The target is a CBS domain from Methanococcales: MKVKELMNPTIFTIDSEKSLFEAFKVMNHKGVKRVFVRIDENIDGVITYRDLAHLFFEKGVFELMDVTLKDVSTKEILTIDENADVTHAAQMMLHADVSGLLVIDEQKNAVGVISQTDILRALVKG

The starting minibinder is: SALEKLRRQTREFLEAAKRRFGSRFTLEDLRIFFIFARNVLRIETGRPLTDSEKLIVAEIFAEIFGVDPEDLFEDDDDDDLLQ

The two are predicted to dock like this:
């Protein structure tokens, strides 16, 4: 089974000049647990709902409205080729302790997202 | 406790949001943040929230913004948000 057969082809992104609260609103409205961050039009970061929750809890929230994604450390993106085997995707997630990967094509264009939930759903047949 | 810390952080945020945005901080923004605050507590405690905890979070928001807590629960979603 290839990654492209299981991936979600919709990638939700946000400009790095947007606030953390705006990232949260995208997650809530689209029903996703992560949003990819565009830095100079490249998808170069990722922020998760859990990241936002921890930042809010640890740092207080005055800055959630004013702090931009550019101003905080976002996690480095891990990628996988759309033609890779799904088991390789699962191995990467386990090894790197991440719950999702950006899917790229042969030209390195972002074409989708694959998550632990996507893999588990396929194994259980929904 | 995690609930006491959440109360302080939420109060600070909502008071700052009221000063900064006034009427531009809408009821919908408040509902979105209410859902977020409940999930912060769930994440930090590592368990589903009790009904008592959900009500306490609603009371914090009602007190700070002077809103009816029932307006925050438009589509009540227990344990609903982390897909």
């Amino acid at each position: 089974m290839k990654v492209k057969e299981l991936m979600n082809p919709t990638i939700f992104t946000i400009d790095s000049e947007k606030s953390l609260f705006e990232a949260f609103k995208v997650m809530n409205h689209k029903g996703v647990k992560r949003v990819f961050v565009r830095i100079d039009e490249n998808i170069d970061g990722v922020i998760t709902y859990r990241d936002l929750a921890h930042l809010f809890f640890e740092k207080g929230v005055f800055e959630l409205m004013d702090v931009t994604l550019k101003d905080v450390s976002t996690k480095e993106i891990l990628t996988i080729d759309e033609n890779a085997d799904v088991t390789h995707a699962a191995q990467m997630m386990l090894h790197a302790d991440v719950s999702g990967l950006l899917v790229i094509d042969e030209q390195k264009n972002a074409v989708g997202v694959i998550s632990q939930t996507d893999i588990l759903r396929a194994l259980v047949k929904g | 406790s995690a609930l006491e810390k959440l109360r302080r952080q939420t109060r600070e945020f909502l008071e700052a949001a009221k000063r900064r945005f006034g009427s531009r901080f809408t009821l919908e923004d408040l509902r979105i943040f209410f859902i977020f605050a409940r999930n912060v507590l769930r994440i930090e405690t590592g368990r589903p929230l009790t009904d008592s905890e959900k009500l306490i979070v609603a009371e914090i928001f009602a007190e700070i913004f002077g809103v009816d807590p029932e307006d925050l629960f438009e589509d009540d979603d227990d344990d609903d948000l982390l897909q």

Nothing here is measured in a lab: all structures and outcomes are computed predictions.

## Mutant 1: R20L, N39V, E44K

The binder's Arg20 forms a salt bridge with target Asp66, while its Asn39 and Glu44 hydrogen-bond to target Tyr49 and His54, respectively. This mutant's predicted engagement with the target fades sharply. No reliable complex emerges, plausibly because three polar links are disrupted at once.

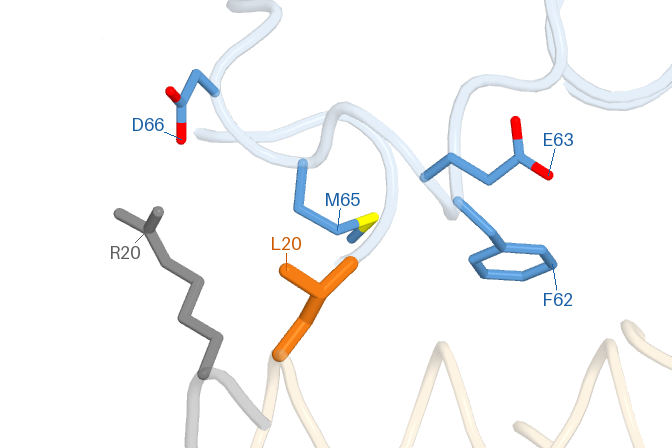
R20L near target Met65 and Asp66, with the old side chain gray, the new one orange and target residues blue. Throughout, dashed lines are the polar contacts of just the one model drawn; a bond that most other predictions lack is treated as absent in the text.

## Mutant 2: L6F, F25V, N39H

In the starting binder, Leu6 grazes target Phe56 and Phe57, Phe25 rests on target Met65, and Asn39 bonds to target Tyr49. Predicted binding is far lower. The mutant cannot be placed with confidence, so contacts don't reveal which mutation is responsible.

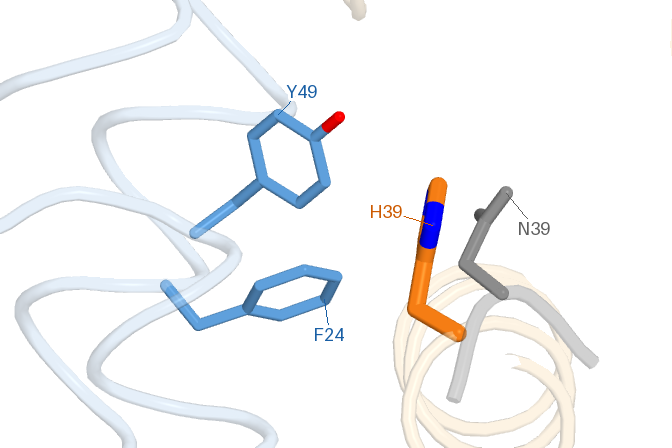
N39H beside target Phe24 and Tyr49.

## Mutant 3: Q9A, E12G, V40Y

Binder Gln9 hydrogen-bonds to the backbone of target Phe57, Glu12 skims target Phe62, and Val40 sits against target Ala53, Phe56 and Phe57. Together, the mutations strongly disfavor predicted binding. The new geometry is uncertain, but tyrosine may crowd valine's space, and glycine tends to loosen helices.

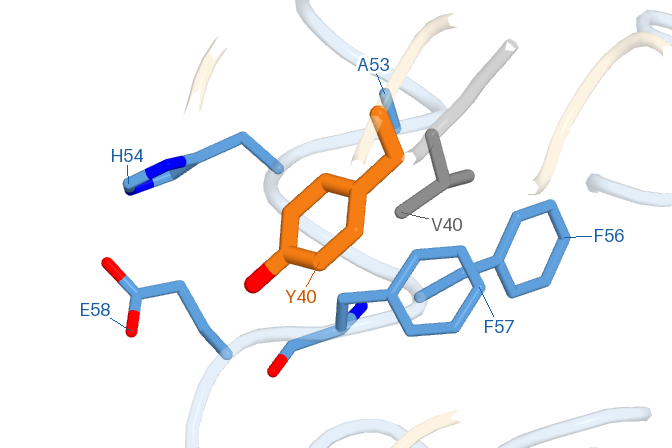
V40Y among target Ala53, Phe56 and Phe57.

## Mutant 4: F13W, R20M, E44W

Binder Phe13 nestles among target Phe56, Val61, Leu64 and Met65, while Arg20 and Glu44 hold target Asp66 and His54. Computed affinity declines steeply, with no dependable binding mode. Two tryptophans may be too bulky, and methionine cannot keep the salt bridge.

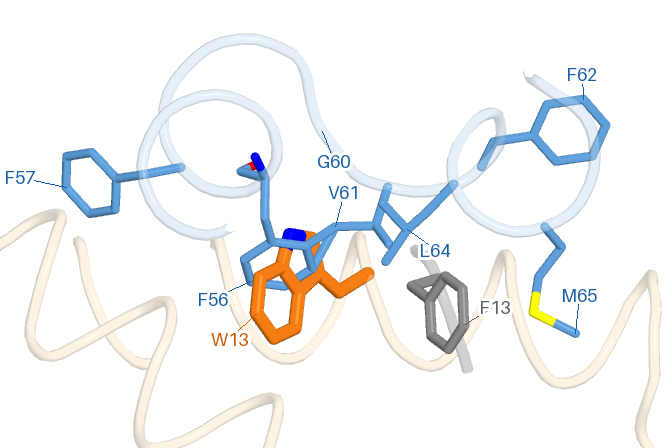
F13W overlaid on the earlier pose, near target Phe56, Val61, Leu64 and Met65.

## Mutant 5: E12P, F21E, E44A

Binder Glu12 brushes target Phe62, Phe21 leans on target Met65, and Glu44 meets target His54 and Phe57. According to the prediction, this mutant binds far worse than the starting design. Its placement is unresolved. Proline could distort helix 1, and the other mutations give up a hydrophobic ring and a hydrogen-bonding group.

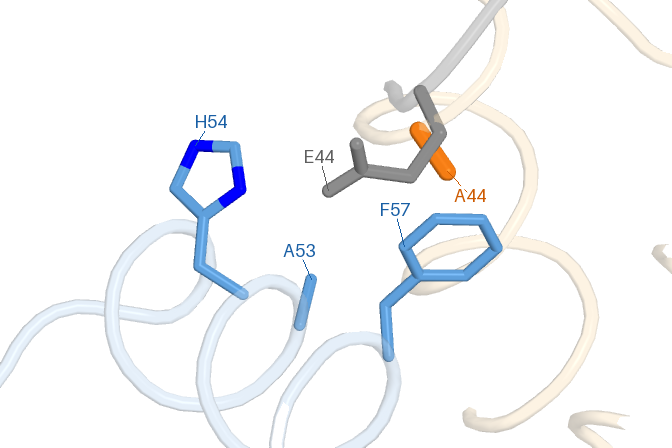
E44A overlaid on the earlier pose, near target His54 and Phe57.

## Mutant 6: I35L, F36H

On binder helix 2, Ile35 only just reaches target Tyr49, whereas Phe36 is surrounded by target Phe24, Tyr49, Leu52, Ala53 and Phe56. This pair badly hurts predicted binding, leaving no convincing complex. A smaller, polar histidine in that hydrophobic pocket is the likelier cause, though it isn't tested alone.

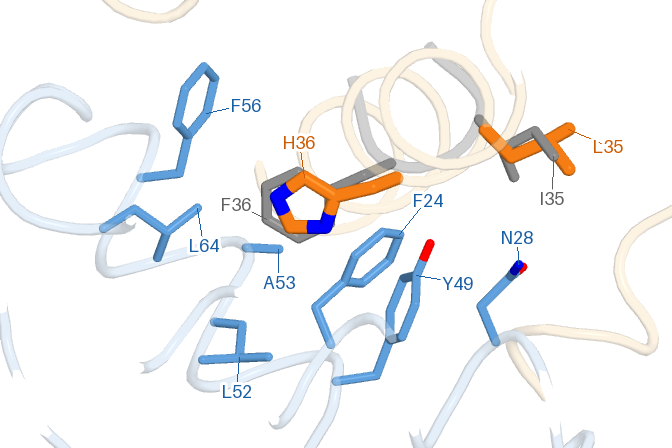
F36H and I35L overlaid on the earlier pose, with target Phe24, Tyr49, Leu52 and Phe56.

## Mutant 7: L82I

Leu82, in the binder's tail, contacts target Lys33 and Tyr49, and its backbone hydrogen-bonds to that lysine. Modelled engagement likely intensifies, so L82I is carried forward in the best design so far. Ile82 retains only the Tyr49 contact, so the contacts don't explain the gain.

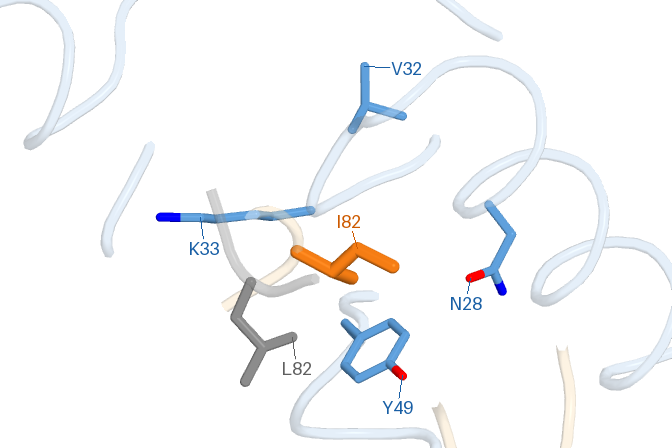
L82I beside target Lys33 and Tyr49.

## Mutant 8: D29F, I32D

Binder Asp29 now makes only glancing contact with target Lys25, while Ile32 lies against target Phe24 and Asn28. For this pair, expected binding is much lower, and no trustworthy pose results. Swapping the charged and hydrophobic positions on helix 2 may mismatch both with their surroundings.

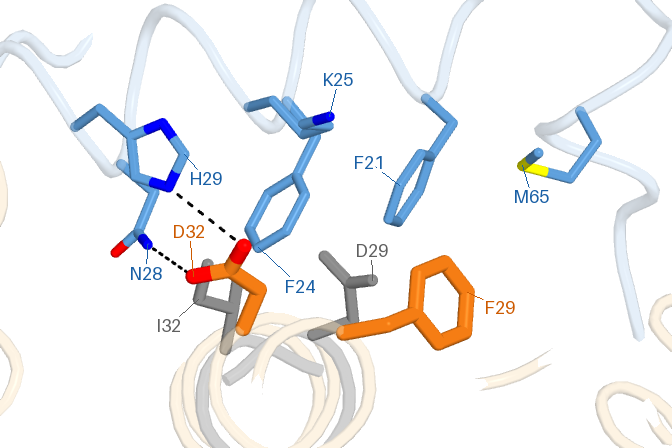
I32D and D29F near target Phe21, Phe24, Lys25 and Asn28.

## Mutant 9: Q9L

Gln9, on binder helix 1, touches target Phe56 and hydrogen-bonds to the backbone of target Phe57. Q9L disfavors predicted binding. Leucine contacts both rings but cannot make the hydrogen bond, and binder Asn39 also loses its hold on target Tyr49. Extra hydrophobic contact apparently doesn't repay those losses.

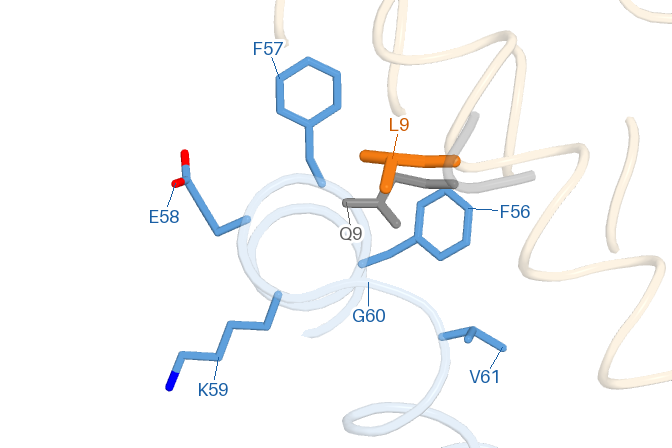
Q9L beside target Phe56 and Phe57.

## Mutant 10: K5E, I43Y

Binder Lys5 lies against target Phe57, and Ile43 against target Arg50. Predicted affinity declines drastically, and the binder's position becomes uncertain. Glutamate may suit the aromatic ring less than lysine's long, cationic side chain does, or tyrosine may not fit.

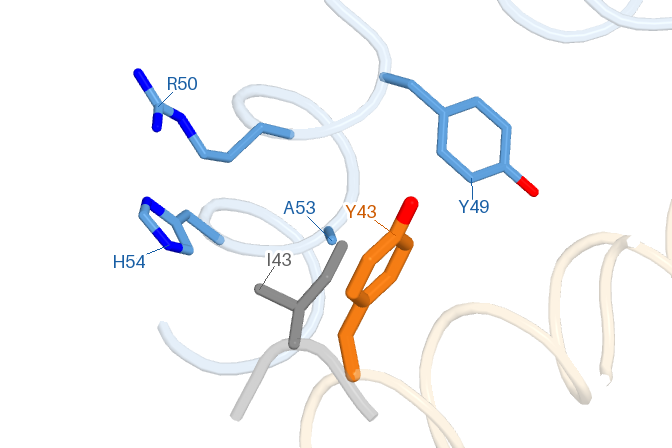
I43Y near target Arg50 and Ala53.

## Mutant 11: I32D

Here only binder Ile32 changes, at its contact with target Phe24 and Asn28. According to the prediction, the mutant binds far worse than the best design so far. Asp32 still touches Phe24 and gains a hydrogen bond to Asn28, while binder Phe33 trades target Phe56 for target Phe21. The new bond probably cannot pay for stripping water from a charge beside a hydrophobic ring.

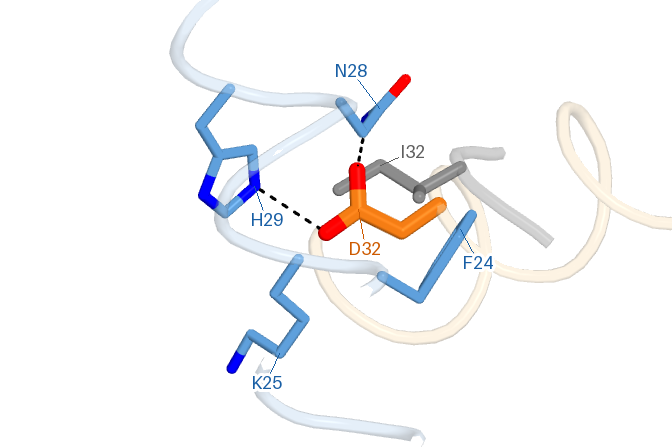
I32D beside target Phe24, Lys25 and Asn28.

## Mutant 12: E12Q, A16V, I32D

Binder Glu12 now grazes target Val61, Ala16 touches target Met65, and Ile32 meets target Phe24 and Asn28. The combination severely hurts modelled binding and yields no settled pose. I32D alone could account for the drop, so this says little about its companions.

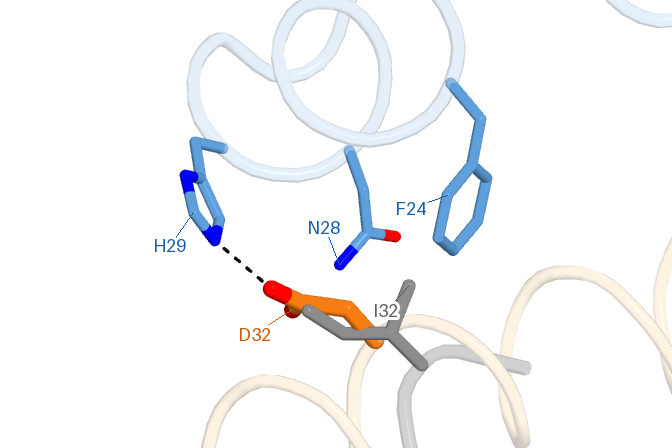
I32D with target Phe24, Asn28 and His29.

## Mutant 13: D29F

Binder Asp29, with its marginal contact to target Lys25, now changes alone. Predicted engagement fades dramatically, without a reliable complex. So faint a contact doesn't explain this, although aspartate might offer useful charge near the lysine or stabilize the start of helix 2.

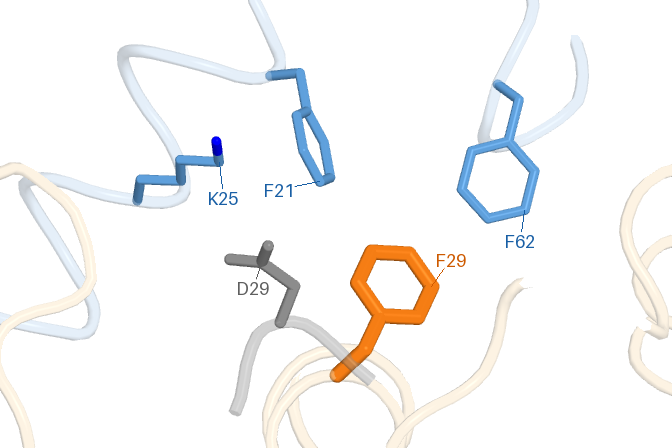
D29F near target Phe21 and Lys25.

## Mutant 14: A16V, E74A

Ala16, on binder helix 1, touches target Met65, while the binder's loop residue Glu74 has no consistent target contact. Predicted binding is higher, and both mutations join L82I. Val16 reaches target Val61 as well as Met65, and Ala74 stays off the interface. Valine may fill this hydrophobic patch better, but E74A could also contribute.

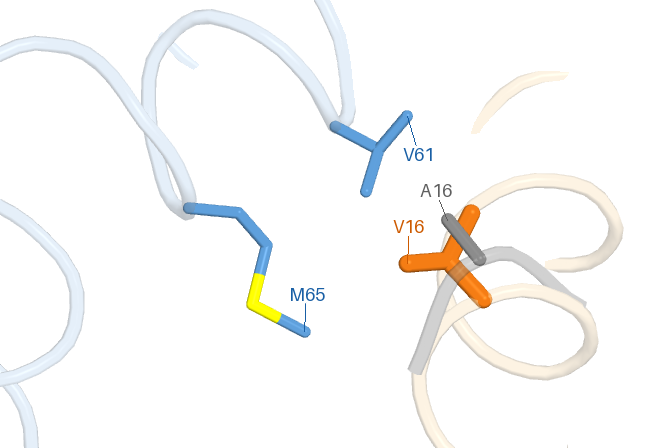
A16V beside target Val61 and Met65.

## Mutant 15: I32D, D71S

Binder Ile32 still rests against target Phe24 and Asn28, and Asp71, in a binder loop, has no lasting target contact. The pair strongly disfavors computed binding. Asp32 again touches Phe24 and hydrogen-bonds to Asn28, binder Phe33 loses target Phe24, and Ser71 gains no contact. Partly burying a charge is again the likely cost.

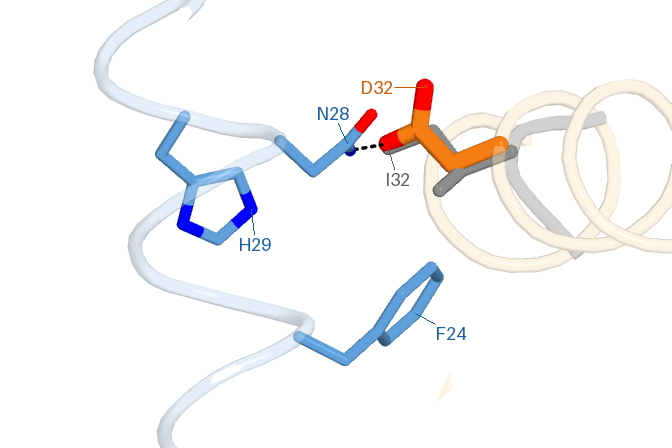
I32D near target Phe24 and Asn28.

## Mutant 16: F33Q

Phe33, on binder helix 2, sits against target Phe24 and Phe56. Expected affinity declines sharply, and the mutant has no well-defined placement. Polar, flexible glutamine is probably a poor substitute in this aromatic cluster.

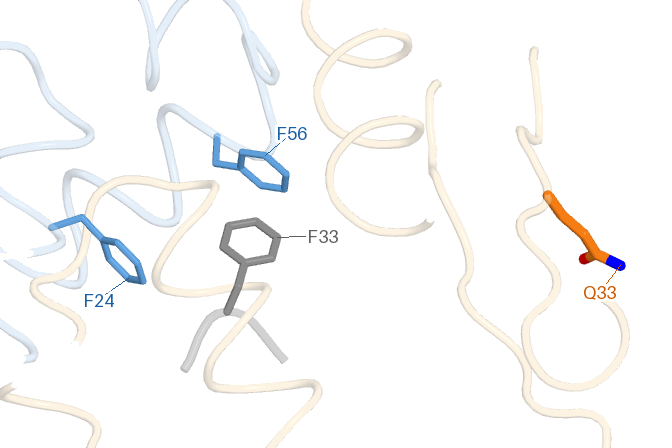
F33Q overlaid on the earlier pose, with target Phe24 and Phe56.

## Mutant 17: L3F, I35V, F65Y

Binder Leu3 (helix 1) and Phe65 (helix 3) make no persistent target contact, and Ile35 brushes target Tyr49. According to the prediction, this mutant binds better than the best design so far, and all three mutations are kept.

None of the new residues adds a contact. Elsewhere, binder Gln9 gains a hydrogen bond to the backbone of target Phe56 and contact with target Phe57, and Phe13 reaches target Leu64. Binder Ala2 and Phe33 lose target Phe57 and Phe24, respectively. The helices may settle slightly differently, but no single mutation can be credited.

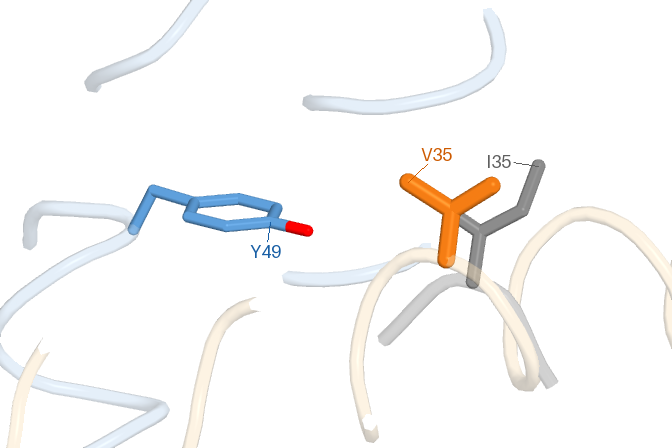
I35V beside target Tyr49.

## The final design

The overall best carries L3F, A16V, I35V, F65Y, E74A and L82I, and is predicted to bind far better than the start.

Its sequence is: SAFEKLRRQTREFLEVAKRRFGSRFTLEDLRIFFVFARNVLRIETGRPLTDSEKLIVAEIFAEIYGVDPEDLFADDDDDDLIQ

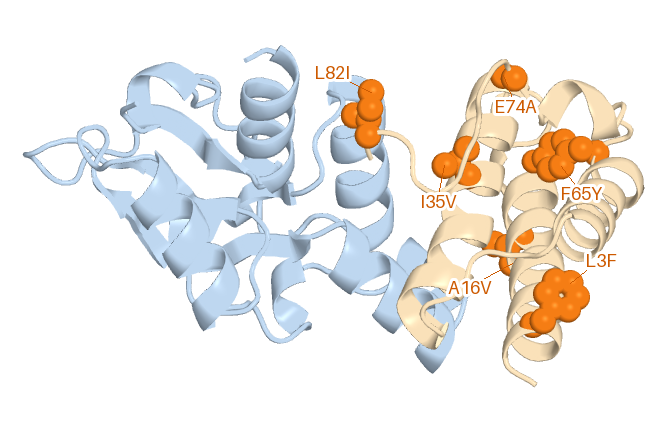
The final complex, with the target pale blue, the binder pale orange and the mutated side chains as orange spheres.

## What this target wants

The predictions favor two helices that present a closely fitted hydrophobic face. On binder helix 2, that means aromatic Phe33 and Phe36 against target Phe56, with Phe36 also meeting target Phe24, Tyr49, Leu52 and Ala53. Aliphatic side chains flank them: Ile32 against target Phe24, Val40 against target Ala53, Phe56 and Phe57, and Ile43 against target Arg50. On helix 1, aromatic Phe13 and compact Val16 cover target Val61 and Met65, with binder Phe21 also resting on Met65.

Around this core, the favored designs keep polar partners: binder Lys5 and Gln9 for the target backbone around Phe57, Arg20 for target Asp66, Asn39 for target Tyr49, and Glu44 for target His54. Of these, only Gln9 is tested alone.

The clearest things to avoid in the binder are aspartate at 32, glutamine at 33, phenylalanine at 29 and, less severely, leucine at 9. Larger aromatics at 13, 40, 43 and 44 also look unfavorable, though they appear only in combinations. The predicted gains come with modest aliphatic changes at the rim, sometimes alongside mutations outside the interface, while the core and its polar partners stay in place.